# Exploring a Nanobody's Interface with a GNAT Family N-Acetyltransferase

Our target is a GNAT family N-acetyltransferase.

Here is its sequence: MEIRRLPATAAAAERYARALWLPYHRDLAAAVEAHALADRPDEELIAAEAEFRLDLLREDADRRLWVVAVDPEVAPADVDSEALDPESPDPEAPAPVGVPDPDRGLVAFVSTSVDACPEVFDRLDRLVVGDIYVDESYRGTGLADQLLERAAADAREQGCDELRLDVDVDNERATAFYEKRGFEPYRKQLTREVE

And here is the starting nanobody, numbered sequentially rather than by an antibody scheme: QVQLQESGGGLVQPGGSLRLSCAASGFKLRLYNMSWVRQAPGEGREWVSYISGDGLITYYADSVKGRFTIARDNVKNTLYLLMDSLKSDDTAVYYCARSYTESALGYLPGTLDVWGQGTQVTVSS

All the structures and outcomes that follow are computed predictions, untested by experiment.

## CDR2 and the middle of CDR3

Let's begin with L56F, in the binder's CDR2. The leucine rests against target W21, L45 and A48, and its backbone hydrogen-bonds to that of target A38. When L56F is introduced, the predicted complex is far weaker, so we keep the starting design. No reliable binding pose emerges, perhaps because the ring fits poorly where the leucine sat.

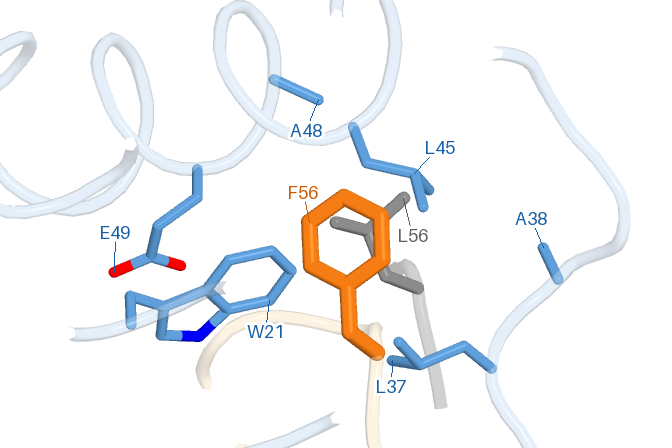
Binder L56F, with the old side chain in gray, the new one in orange, and target residues including W21, L45 and A48 in blue. These views use one predicted model apiece and draw its polar contacts as dashes; the text counts only contacts that most of the models share.

The next mutant pairs S103V with Y107T in CDR3, where neither original residue touches the target consistently. Upon these mutations, the complex is predicted to form about as readily, and we adopt neither. Binder T107 meets target V167 and D168, hydrogen-bonding to the latter's backbone, while binder Y100 loses its hydrogen bond to the backbone of target V114. Gain and loss may cancel.

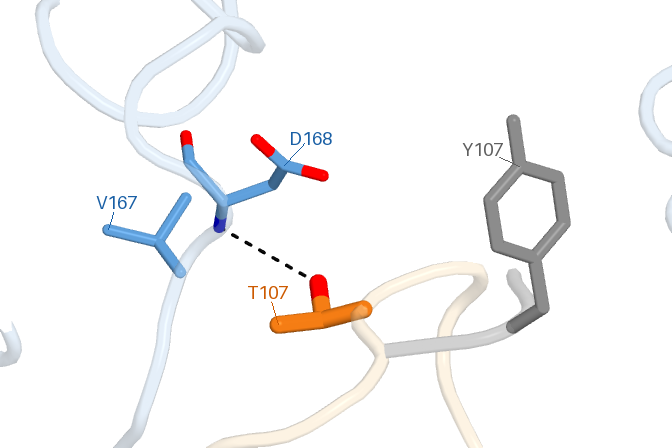
Binder Y107T beside target V167 and D168, with the old binder laid onto the new pose.

Now L56W replaces that leucine beside target W21, L45 and A48. Versus the best design so far, still our starting sequence, this mutant is predicted to be much the weaker binder. It cannot be placed on the target with confidence, and again I would suspect a mismatch of shape.

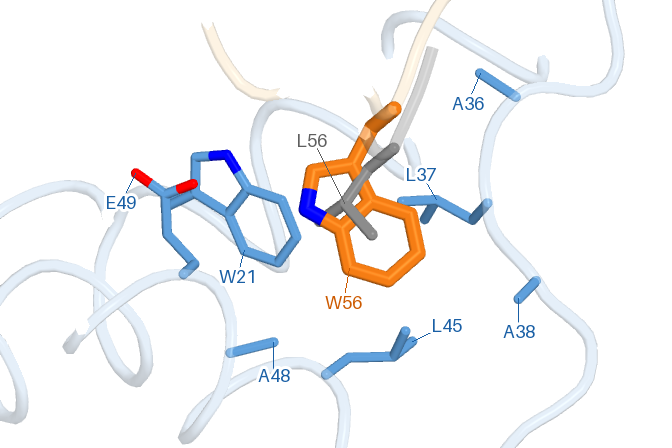
Binder L56W with target W21, A38, L45 and A48.

S103T adds a methyl group to the CDR3 serine, which has no regular partner on the target. Should S103T be adopted, we expect the target to be held far more weakly, so serine stays. There is no dependable pose to explain why. We can't simply blame branching, since valine was tolerated here alongside Y107T.

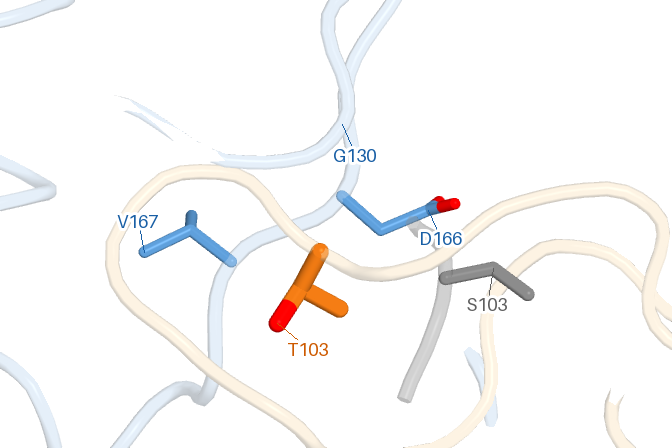
Binder S103T with target G130, D166 and V167.

## CDR1 and the charges around a target helix

Over in CDR1, we try L31F. This leucine lies against D55, L56 and E59 on a target helix, and its backbone hydrogen-bonds to target R63. The L31F mutant shows better predicted binding and becomes the best design so far. Phenylalanine keeps exactly the same partners, so its broader face may simply cover this stretch of helix more fully.

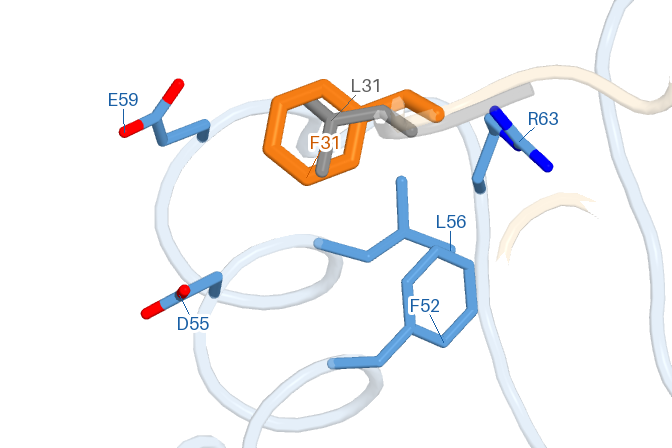
Binder L31F with target F52, D55, L56, E59 and R63.

E102D shortens a CDR3 glutamate that forms salt bridges with target R53 and R63. We set this mutant against the best design so far and find its computed binding about the same, so glutamate stays. Aspartate loses both bridges and sits near the like charge of target D131. You might expect a penalty, and the contacts don't explain its absence.

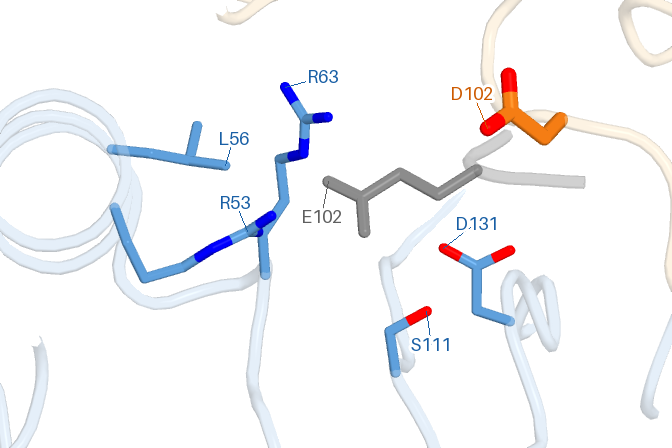
Binder E102D with target R53, R63 and D131.

Next come R30S in CDR1 and L105R in CDR3, together. The arginine currently forms a salt bridge with target E59, while the leucine only grazes target Y24, L28, D131 and D168. When both are introduced, the modelled complex is far weaker, and we drop the pair. No convincing pose remains. The lost bridge or the new bulky charge could be responsible, but we can't separate them.

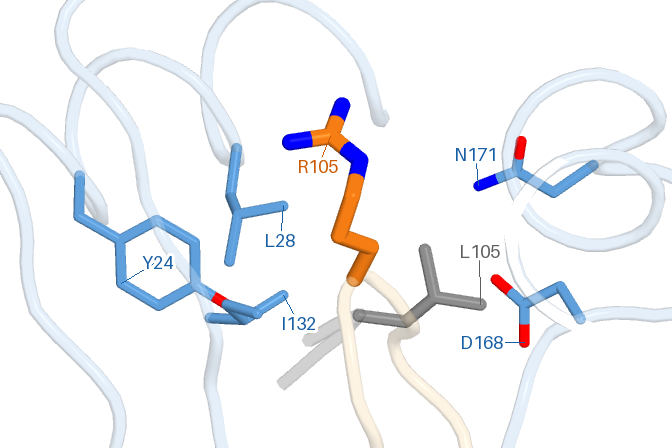
Binder L105R with target Y24, L28 and D168.

## Side-chain shape in CDR2 and CDR3

L56I moves the branch point of the CDR2 leucine, which now touches target E49 as well as W21, L45 and A48. Upon this mutation, the complex is predicted to form far less readily, and leucine stays. The mutant has no well-defined pose. Since the two side chains are the same size, the site seems sensitive to shape itself.

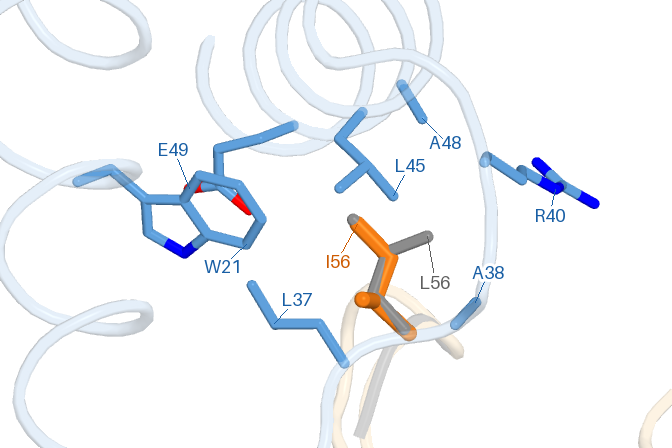
Binder L56I with target W21, L45, A48 and E49.

Now consider A104F in CDR3, where alanine offers just a backbone hydrogen bond to target D131. Versus the best design so far, this mutant is predicted to be the stronger binder, and we carry it forward. F104 keeps that bond, adds another from its backbone to target Y24, and leans on target H35. Elsewhere, binder F31 reaches target F52, binder L105 meets target G130, and binder Y100 hydrogen-bonds to target D166. The ring may fill spare room and help its neighbours settle.

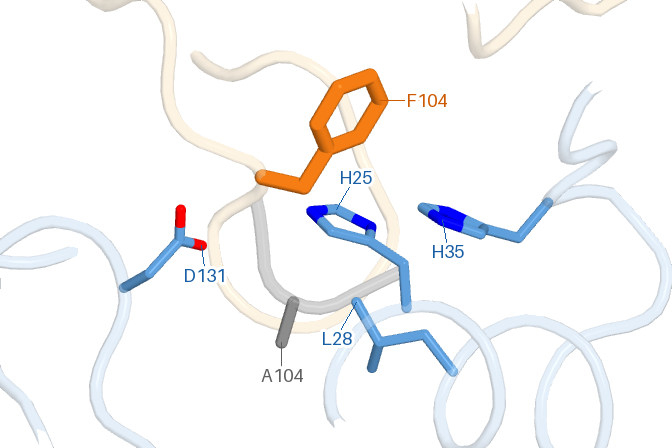
Binder A104F with target H25, L28, H35 and D131, the old binder superimposed on the new pose.

Y100W enlarges the CDR3 tyrosine that makes that bond to target D166 and lies against target V128 and R164. Should we adopt it, the target is expected to be held about as tightly, so we keep tyrosine. Tryptophan covers target S113, V114, D115 and V128 but gives up R164 and D166. Binder F104 gains target L28, while binder F31, Y32 and E102 each lose a contact. It looks like an even trade.

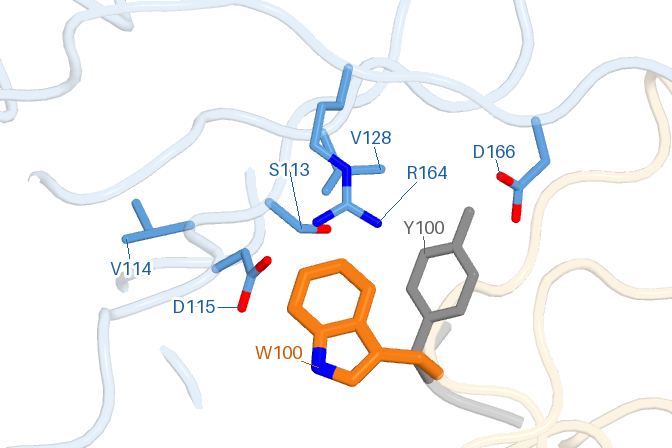
Binder Y100W with target S113, V114, D115, V128, R164 and D166.

Further along CDR3, P109L replaces a proline with no lasting target contact. This mutant shows better computed binding, so P109L joins L31F and A104F. Yet the leucine merely brushes target Q189. Binder F104 gains target L28, but binder Y32 and S103 lose hydrogen bonds to target R63 and S111, respectively, and binder E102 leaves target L56. These contacts hardly explain the gain. Possibly, removing proline lets the loop relax.

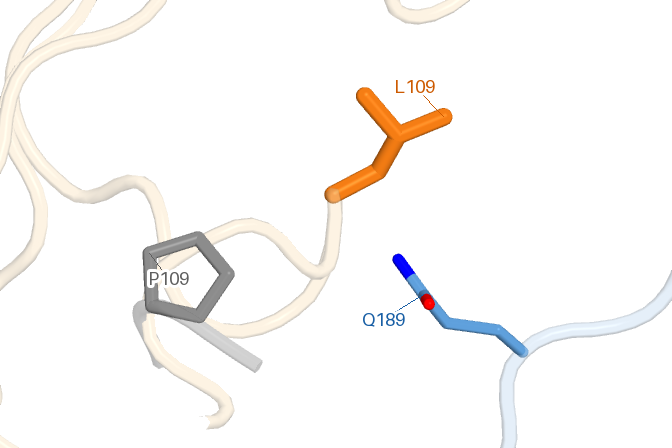
Binder P109L near target Q189, with the old binder overlaid on the new pose.

S103G removes the serine side chain in CDR3, at a position that now rests on target G130. Set against the best design so far, its predicted binding is essentially indistinguishable, and serine remains. Glycine only skims target G130 and D131, while binder Y100 adds packing against target D166. Apparently the serine's hydroxyl is dispensable in this setting.

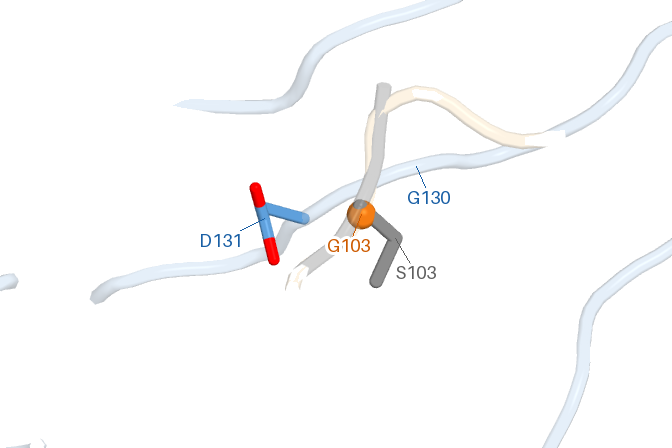
Binder S103G with target G130 and D131.

## Polar groups in CDR2 and CDR3

L56Y puts a hydroxyl-bearing ring where the CDR2 leucine meets target W21, L45, A48 and E49. When it is introduced, the predicted complex is far weaker, so we retain leucine. Tyrosine keeps the backbone bond to target A38 and touches A38, L45 and A48, but loses W21 and E49. Binder I57 picks up target W21 instead. Taken with phenylalanine, tryptophan and isoleucine, this suggests a site closely matched to leucine's shape.

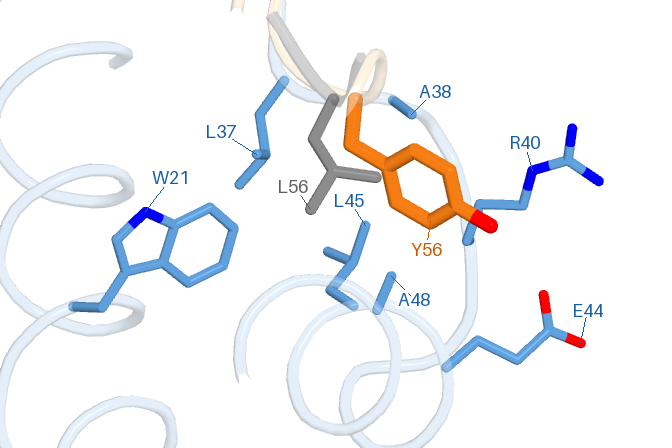
Binder L56Y with target W21, A38, L45 and A48.

Staying in CDR2, we combine D54N and T58Y. The aspartate touches target F52 and sits near the negative charge of target E49, while the threonine pairs backbone to backbone with target A36. Upon these mutations, the complex is predicted to form more readily, and both go forward. N54 keeps target F52 and hydrogen-bonds to E49, which binder L56 no longer touches. Y58 preserves the backbone pairing. Trading repulsion for a hydrogen bond is a plausible reason, but neither mutation is tried alone, so neither gets the credit.

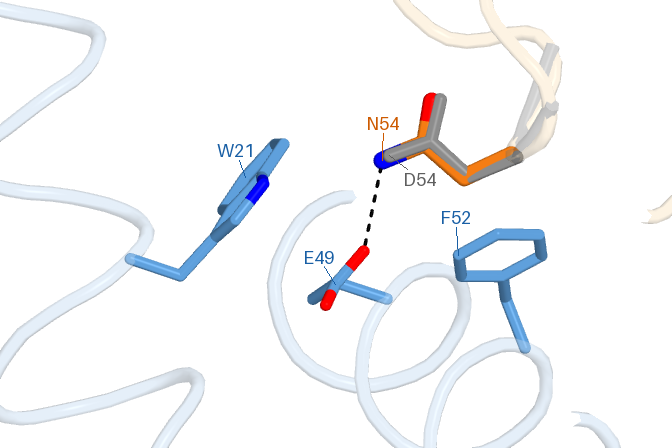
Binder D54N with target W21, E49 and F52.

In CDR3, E102M puts an uncharged chain in place of the glutamate bridging target R53 and R63. Versus the best design so far, this mutant is predicted to be the weaker binder, and we set it aside. Methionine makes only glancing contacts, including target R53 and D131. Binder R30, F31 and I57 each lose some packing, although binder T111 gains target D166. Because aspartate was tolerated earlier, negative charge near those arginines may matter more than the exact bridges.

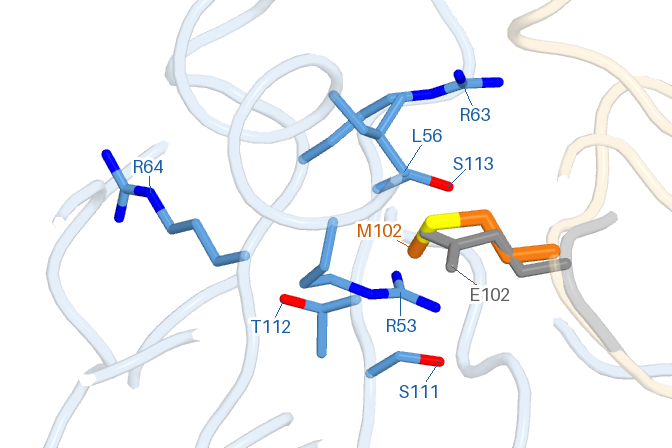
Binder E102M with target R53, L56, R63 and S111.

Y107N replaces a CDR3 tyrosine that now lies against target A34. Should it be adopted, we expect the target to be held about equally tightly, so tyrosine stays. Asparagine hydrogen-bonds to target Q189 instead. Binder F104 gains target H25 and H35, binder I57 trades target L37 for W21, and binder E102 and L105 lose some packing. The changes seem to balance.

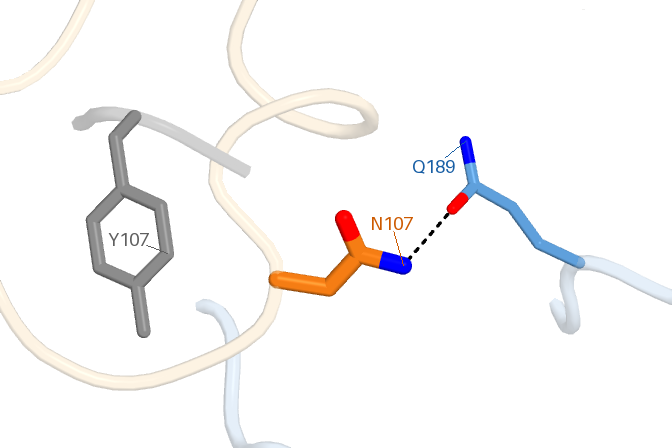
Binder Y107N near target Q189, with the old binder laid onto the new pose.

N54Q lengthens the CDR2 asparagine that hydrogen-bonds to target E49 and touches target F52. This mutant shows poorer predicted binding, and we keep asparagine. Glutamine makes both of the same contacts, but binder I57 loses target L37. The extra carbon may nudge the loop out of position.

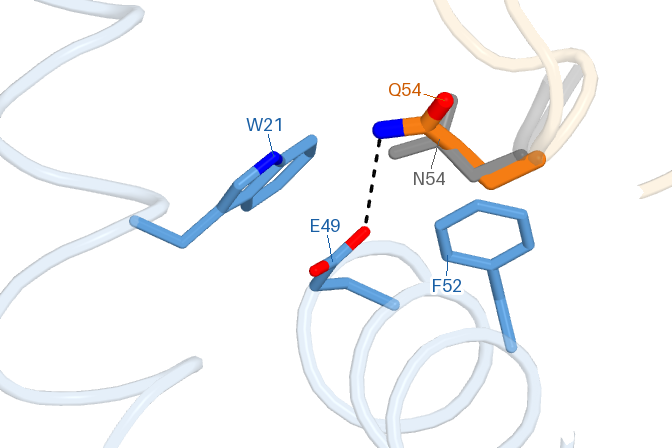
Binder N54Q with target W21, E49 and F52.

## The interface as a whole

The best design overall carries L31F, D54N, T58Y, A104F and P109L. It has a confidently modelled interface and is predicted to bind far better than the start.

Here is its sequence: QVQLQESGGGLVQPGGSLRLSCAASGFKLRFYNMSWVRQAPGEGREWVSYISGNGLIYYYADSVKGRFTIARDNVKNTLYLLMDSLKSDDTAVYYCARSYTESFLGYLLGTLDVWGQGTQVTVSS

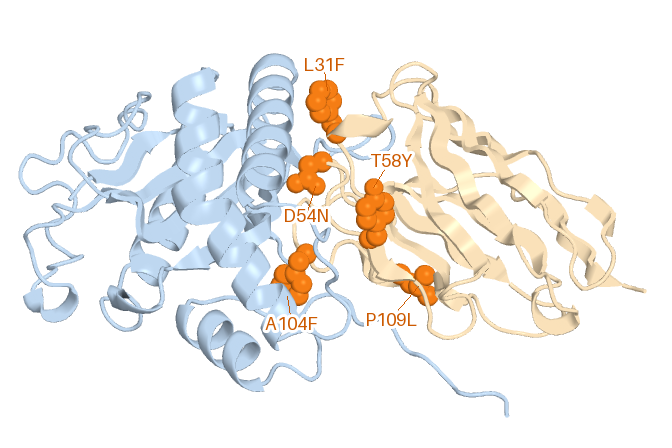
The whole final complex, with the target pale blue, the binder pale orange, and side chains that differ from the start as orange spheres.

So what does this target want? In the binder's CDR1, the predictions favor phenylalanine at 31 against the target helix, with K28 and R30 forming salt bridges to target E59 and D55. In CDR2, they favor leucine at 56 beside target W21, L45 and A48. They also favor a short neutral amide at 54 facing target E49, in company with tyrosine at 58, whose backbone pairs with a target loop.

In CDR3, the predictions favor an acid at 102, phenylalanine at 104, and leucine over proline at 109. There is more latitude at 100, which accepts tyrosine or tryptophan, and at 107, which accepts smaller polar residues. Serine or glycine will do at 103.

As for what to avoid in the binder, the predictions argue against methionine at 102, glutamine in place of asparagine at 54, threonine at 103, and R30S combined with L105R. Most consistently, they argue against exchanging the leucine at 56 for an aromatic ring, or even for isoleucine.